Client: What does the starting design look like, and how does it sit on the target?

Consultant: It is a 66-residue minibinder with no reliably predicted placement on its target, an Actinomycetota protein containing a peptidase S24/S26A/S26B/S26C domain. Structures and outcomes alike are computed here, and no experiment confirms them.

Client: These are the sequences, and every substitution I ask about is in the binder.

Target: MYQGWLGQGWLGHNGVVWWRPNTWGIAKVEGLSMVPTLAPRDKILVHYGAHWGVGDIVLVSQGLRTDVKRVTQVTGQEVWVEGDNALVSIDSRQYGSIAIEQVVAKAIVRLPNLRWKFGSRTKQ

Starting design: MTEEEEDERVRRLAAEHPEAAIDFFASLFEEQPPPDPDEPGSVWVYGRTTAANALRRIRARIAARQ

Predicted starting complex, target first:
Amino acid sequence: MYQGWLGQGWLGHNGVVWWRPNTWGIAKVEGLSMVPTLAPRDKILVHYGAHWGVGDIVLVSQGLRTDVKRVTQVTGQEVWVEGDNALVSIDSRQYGSIAIEQVVAKAIVRLPNLRWKFGSRTKQ
Amino acid sequence: MTEEEEDERVRRLAAEHPEAAIDFFASLFEEQPPPDPDEPGSVWVYGRTTAANALRRIRARIAARQ
């Protein structure tokens, strides 16, 4: 039985829903913080619990919001994240490092272009 | 099979058969309701599944295409 559109598999210790390890999902990018690497409405395959490190694109939980950023530094239990579009990204350059537990998923691959066929991207 | 092995198999299967993998993962988008439109963030997660379910359903789609 489906528990809701947030895909609740578990209720966590503090009442926050957390995903089972070994969970995969589709995320849709909003906003411009990762341009040109990811554009708005790009769909990405994400993996909760994947091993990640510096250089990886990850999903970051910040309370009720989820953001997509690149890991640029890891020091102990702290992570520095930045959007690839420095002109618009609000990230560690503004709010400092985040706790390692806030990195909840790794972006694995951008899914090709289900919607690009209807509004084709021009490649040079 | 360990969790790492299942994850690696999903990744490899998606790389080898992108059309079947895309079809399955896109179906999760339609099977689950969209996130709350008032929820802030630069990314919205639409569909989630276990690696075991993904492996099974992608493999079924591959077989149906053959």

What does Pro35→Asp do?

Consultant: It ranks about level with the start, which remains the best design so far. Adding a charge to this loop leaves the placement uncertain.

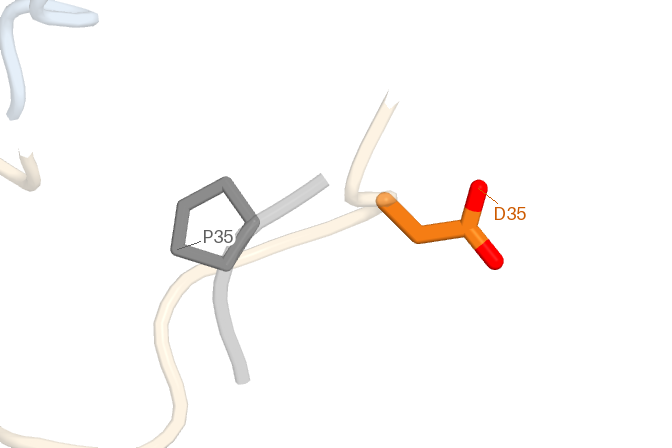
Pro35→Asp, with the old side chain gray and the new orange; target residues, blue in close-ups, are too distant to appear. These views use one predicted model apiece and draw its polar contacts as dashes; a bond that most other predictions lack is treated as absent in the text.

Client: And Thr49→Leu with Ala51→Ile?

Consultant: That mutant ranks worse. It adds hydrophobic bulk to a loop and helix 3, but without a dependable pose, contacts cannot explain the drop.

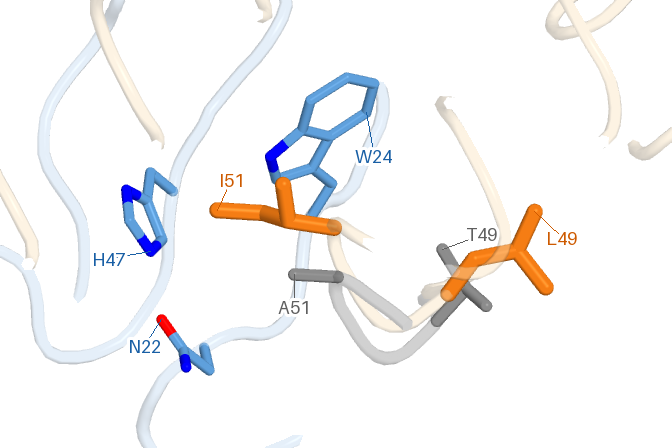
Thr49→Leu and Ala51→Ile with target Asn22, Trp24 and His47.

Client: What about Val10→Thr, Phe25→Tyr and Pro35→Asn?

Consultant: Together they underperform in silico. Helices 1 and 2 each gain a hydroxyl and the loop loses a rigid proline, while the docking stays unresolved.

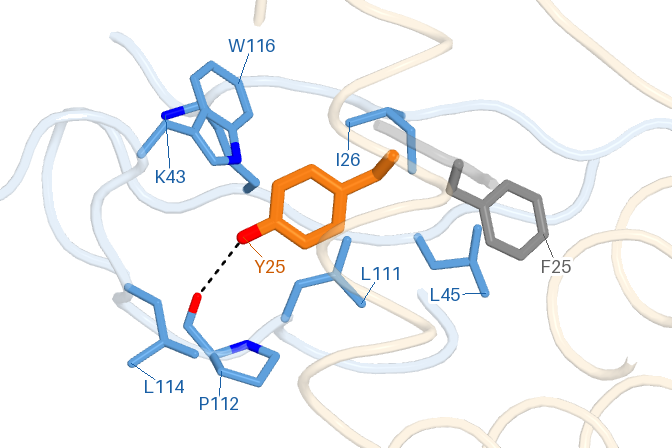
Phe25→Tyr with target residues including Ile26, Leu45 and Leu111.

Client: Ala26→Val, Gln32→Leu and Ser42→Tyr?

Consultant: These are expected to hurt. Helix 2 and two loop positions become more hydrophobic, yet no clear binding mode emerges.

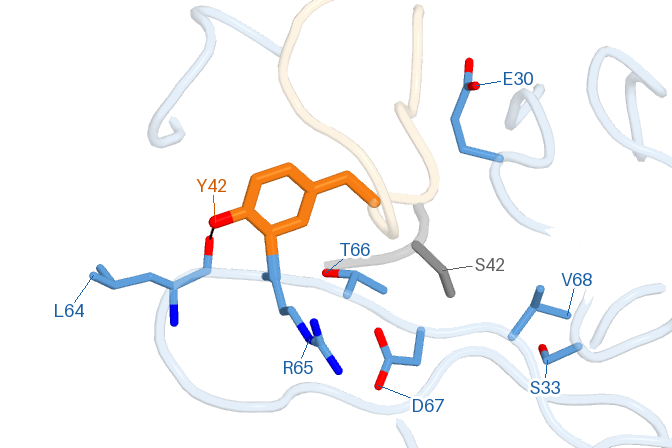
Ser42→Tyr with target Glu30, Ser33 and Leu64 through Val68.

Client: How does Arg11→Glu fare?

Consultant: Its rank is essentially unchanged, so it is not kept. Contacts do become discernible: the glutamate in helix 1 rests against target Trp24 and hydrogen-bonds to target His47.

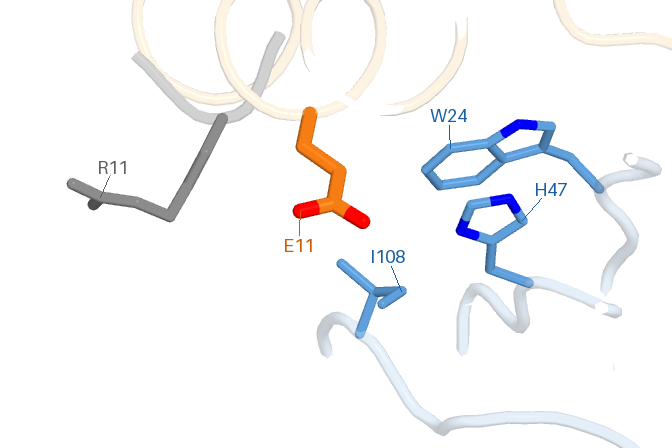
Arg11→Glu with target Trp24, His47 and Ile108.

Client: Pro35→Leu plus Gly47→Glu?

Consultant: The pair ranks worse. Replacing proline and glycine can alter the shapes loops adopt, but the model is too uncertain to show a cause.

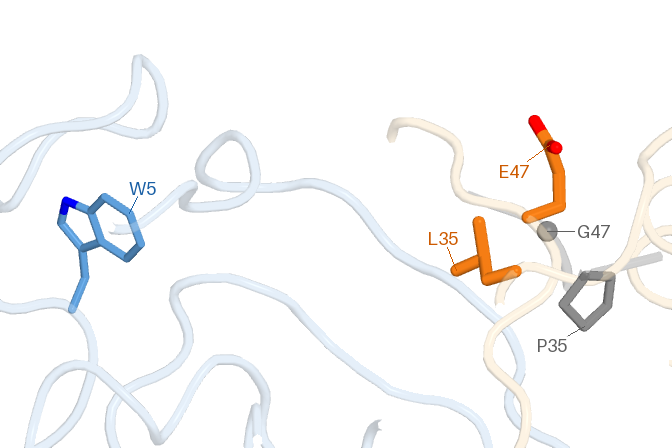
Pro35→Leu and Gly47→Glu with target Trp5.

Client: Asp7→Ser with Pro40→Glu?

Consultant: This is expected to make little difference. Helix 1 loses a negative charge and a loop gains one, without settling the binder's position.

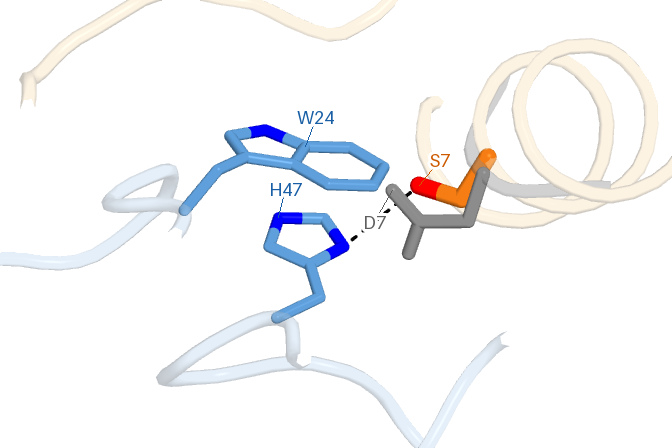
Asp7→Ser with target Trp24 and His47.

Client: And Gln32→Arg with Glu39→Pro?

Consultant: The mutant roughly ties with the start and is set aside. Neither new loop residue touches the target consistently.

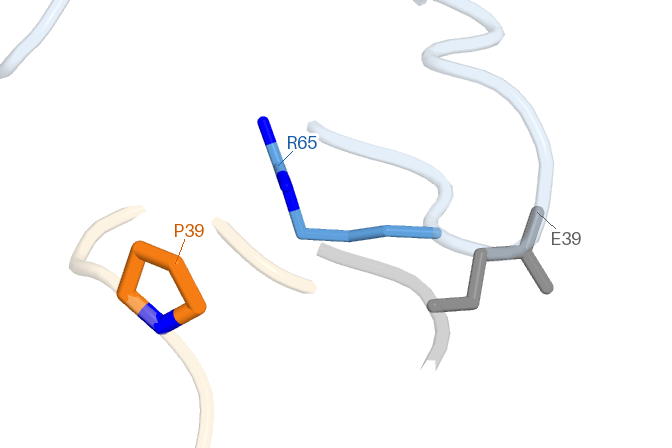
Glu39→Pro with target Arg65.

Client: What happens with Pro35→Ile, Ser42→Lys and Ala51→Tyr?

Consultant: The combination underperforms in silico. Two loop sites and helix 3 receive larger side chains, but there are no trustworthy contacts to interpret.

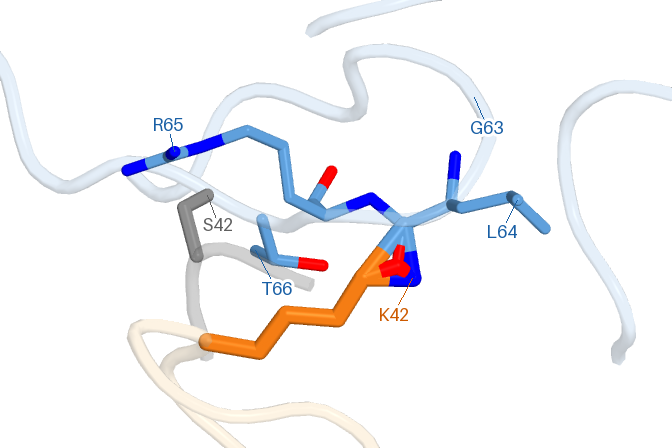
Ser42→Lys with target Gly63 through Thr66.

Client: Glu39→Arg, Tyr46→Phe and Thr49→Ile?

Consultant: They rank worse. These loop substitutions reverse a charge and remove two hydroxyls, and how the binder sits is still unclear.

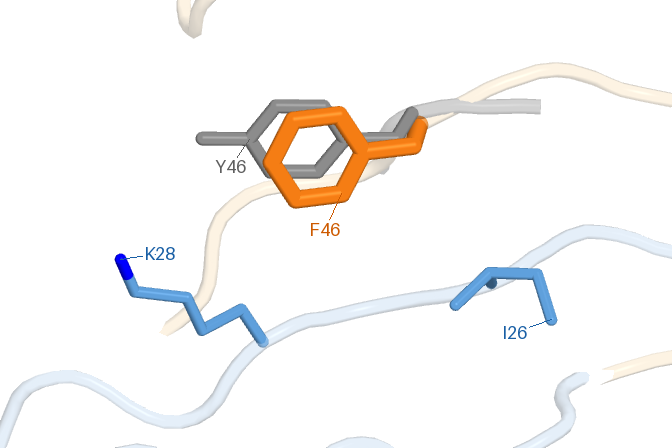
Tyr46→Phe with target Ile26 and Lys28.

Client: Ile22→Met with Ala51→Trp?

Consultant: That is expected to hurt, so the start stays ahead. Helix 2 gets a more flexible side chain and helix 3 a much bulkier one, with no reliable pose to separate their effects.

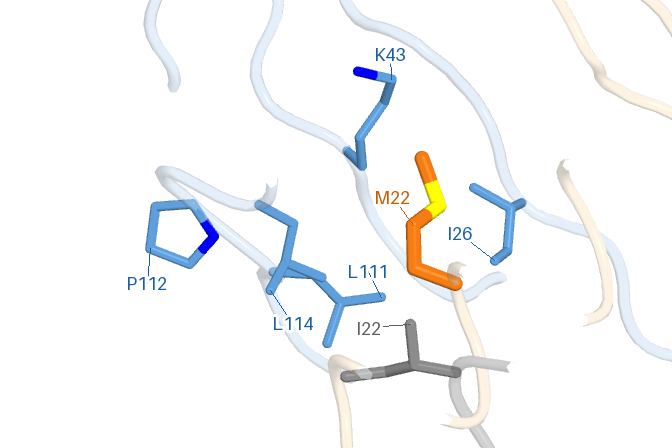
Ile22→Met with target residues including Ile26, Lys43 and Leu111.

Client: How about Trp44→Phe with Thr49→Ala?

Consultant: This mutant ranks better and becomes the best design so far. A defined pose appears: Phe44, in the binder's strand, lies against target Glu30 and forms a backbone hydrogen bond with target Lys28. Ala49, in the following loop, bonds backbone to backbone with target Trp24. Smaller side chains may let the binder align with the target's strand, though neither substitution is isolated.

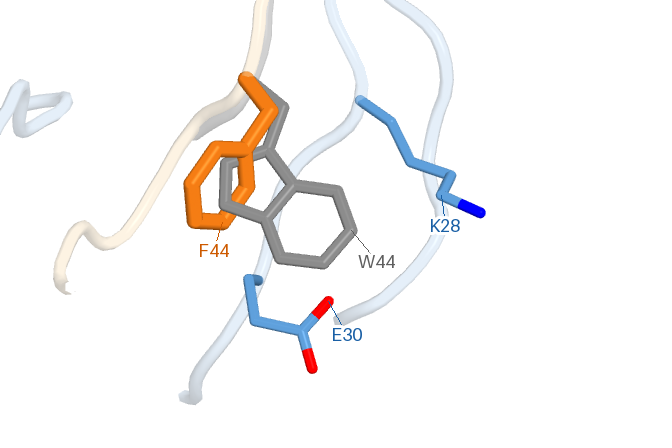
Trp44→Phe with target Lys28 and Glu30.

Client: From there, Ser42→Asp, Val45→Leu and Arg56→Glu?

Consultant: The trio outperforms in silico and is carried forward. Loop residue Ser42 already has backbone bonds to target Glu30 and Thr66. Aspartate keeps those, adding a backbone bond to target Gly31, a hydrogen bond to target Ser33 and a salt bridge to target Lys69. It gives up serine's side-chain bond to target Asp67, whose like charge is now close.

Leu45 in the strand only grazes the target, much as valine does, and position 56 in helix 3 has no lasting contact either way. The richer polar network is a plausible explanation, but the three share the credit.

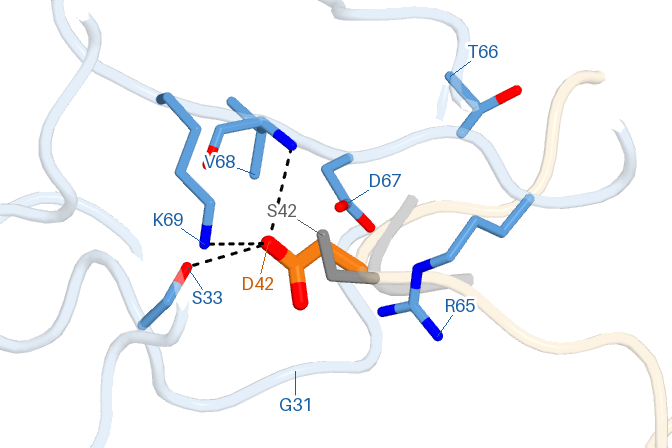
Ser42→Asp with target residues including Gly31, Ser33, Asp67 and Lys69.

Client: What does Val10→Ile do?

Consultant: It ranks far worse. Both side chains lean on target Trp24, but binder Gly47 and Ala51 lose backbone bonds to target Ile26 and Asn22, respectively. Binder Arg48 also trades target Thr23 for Trp18. The extra carbon in helix 1 may nudge that stretch out of alignment, so valine stays.

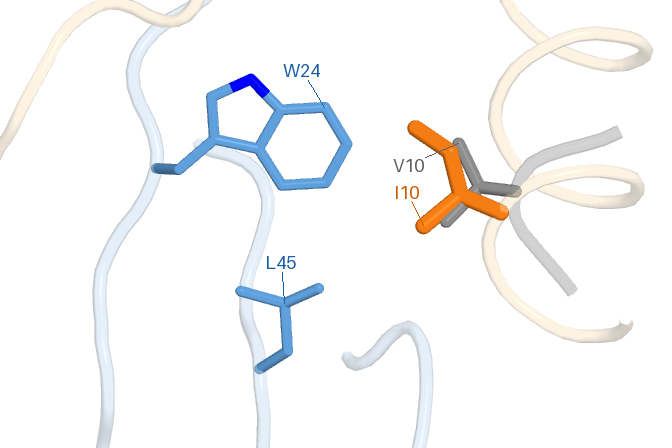
Val10→Ile with target Trp24 and Leu45.

Client: Arg11→Val together with Ala21→Leu?

Consultant: They are expected to help, giving a new best design so far. Val11 retains arginine's contact with target Trp24. In helix 2, Leu21 reaches target Ile26 and Leu111, where alanine has no consistent partner. Binder Val10, Pro18 and Ile22 gain contacts too, although binder Asp7 loses target His47 and binder Phe25 loses target Leu45. Better coverage of this hydrophobic surface probably accounts for the pair's gain.

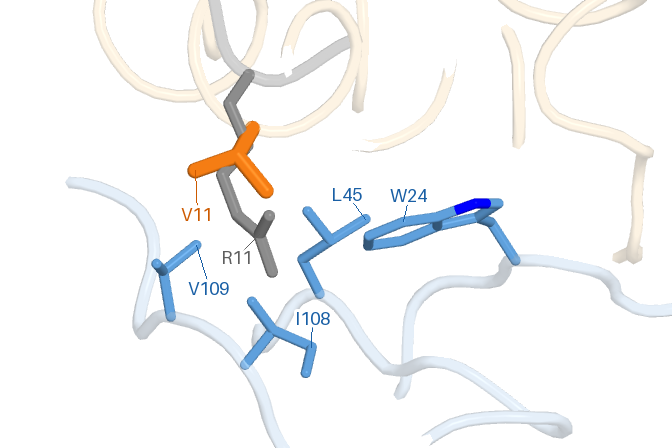
Arg11→Val with target Trp24, Leu45, Ile108 and Val109.

Client: And Asp38→Pro?

Consultant: It ranks better and is kept. Aspartate has no regular target contact, and proline merely brushes target Leu64. However, neighboring binder Glu39 gains a backbone bond to that leucine and nestles against it and target Arg65, while binder Ile22 loses target Ile26. Proline may work indirectly, stiffening the loop in a useful shape.

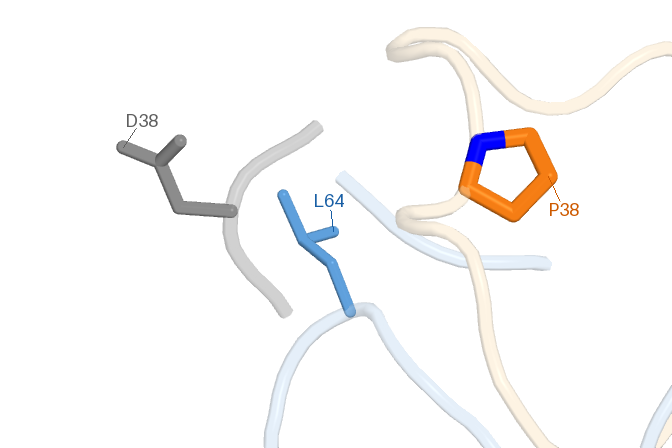
Asp38→Pro with target Leu64.

Client: What about Ala51→Pro?

Consultant: It underperforms by a wide margin in silico. Alanine's light touch on target Trp24 disappears and the pose shifts. Binder Glu3 and Asp7 lose hydrogen bonds to target Asn22 and Trp24, respectively. Proline restricts the backbone and lacks an amide hydrogen, which may disturb this part of helix 3.

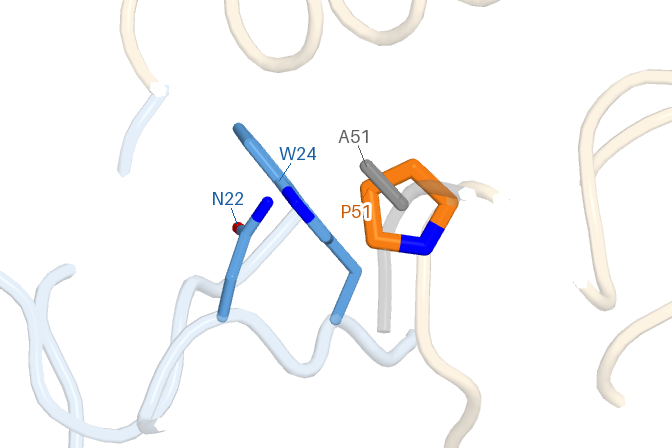
Ala51→Pro with target Asn22 and Trp24.

Client: And Phe44→Leu with Ala49→Gln?

Consultant: These are expected to hurt badly. Both positions keep their backbone bonds, but leucine lacks phenylalanine's contact with target Glu30. Hydrogen bonds from binder Glu3 to target Asn22 and binder Pro40 to target Arg65 also vanish. New contacts, including a salt bridge from binder Glu39 to target Arg65, apparently do not compensate. The lost ring, the longer side chain at 49, or both could be responsible.

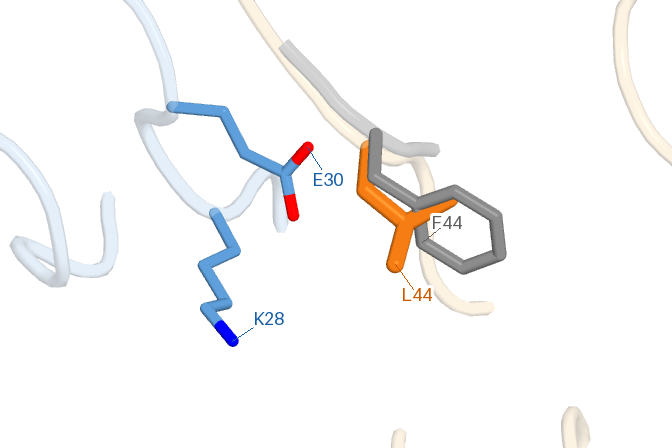
Phe44→Leu with target Lys28 and Glu30.

Client: Which design is best overall?

Consultant: The one carrying Arg11→Val, Ala21→Leu, Asp38→Pro, Ser42→Asp, Trp44→Phe, Val45→Leu, Thr49→Ala and Arg56→Glu. It ranks far better than the start and has a confidently predicted interface.

Its sequence is: MTEEEEDERVVRLAAEHPEALIDFFASLFEEQPPPDPPEPGDVFLYGRATAANALERIRARIAARQ

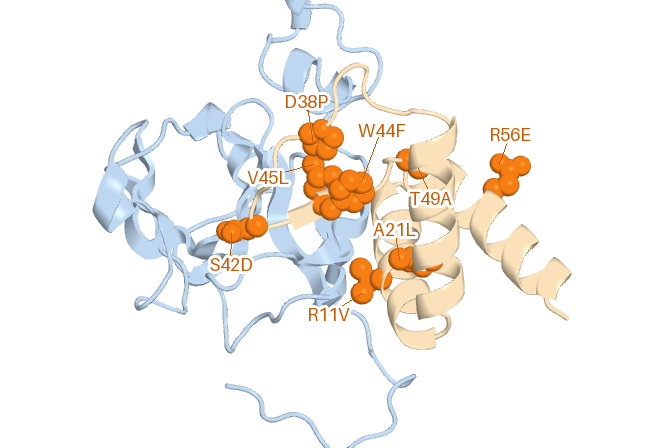
The final complex, with the target pale blue, the binder pale orange and substituted side chains as orange spheres.

Client: So what does this target want from a binder?

Consultant: The predictions favor backbone pairing along target Trp24 to Gly31, supplied by binder Asp42, Phe44, Tyr46 and Ala49. They prefer phenylalanine at 44 with a small residue at 49, and an aspartate at 42 that reaches target Ser33 and Lys69, though these preferences come from combined substitutions. Hydrophobic binder Val43 and Leu45 sit against target Ala27 and Thr66, while proline at 38 appears to help binder Glu39 meet target Leu64.

On the helices, they favor compact valines at 10 and 11 against target Trp24, and larger hydrophobic side chains at 21, 22 and 25 over the patch around target Ile26 and Leu111. Binder Glu3 and Asp7 add hydrogen bonds to target Asn22 and Trp24.

The clearest things to avoid are isoleucine at 10, proline at 51, and leucine at 44 combined with glutamine at 49. Every mutant replacing Ala51 ranks worse, usually alongside other substitutions, so the predictions favor leaving it as alanine.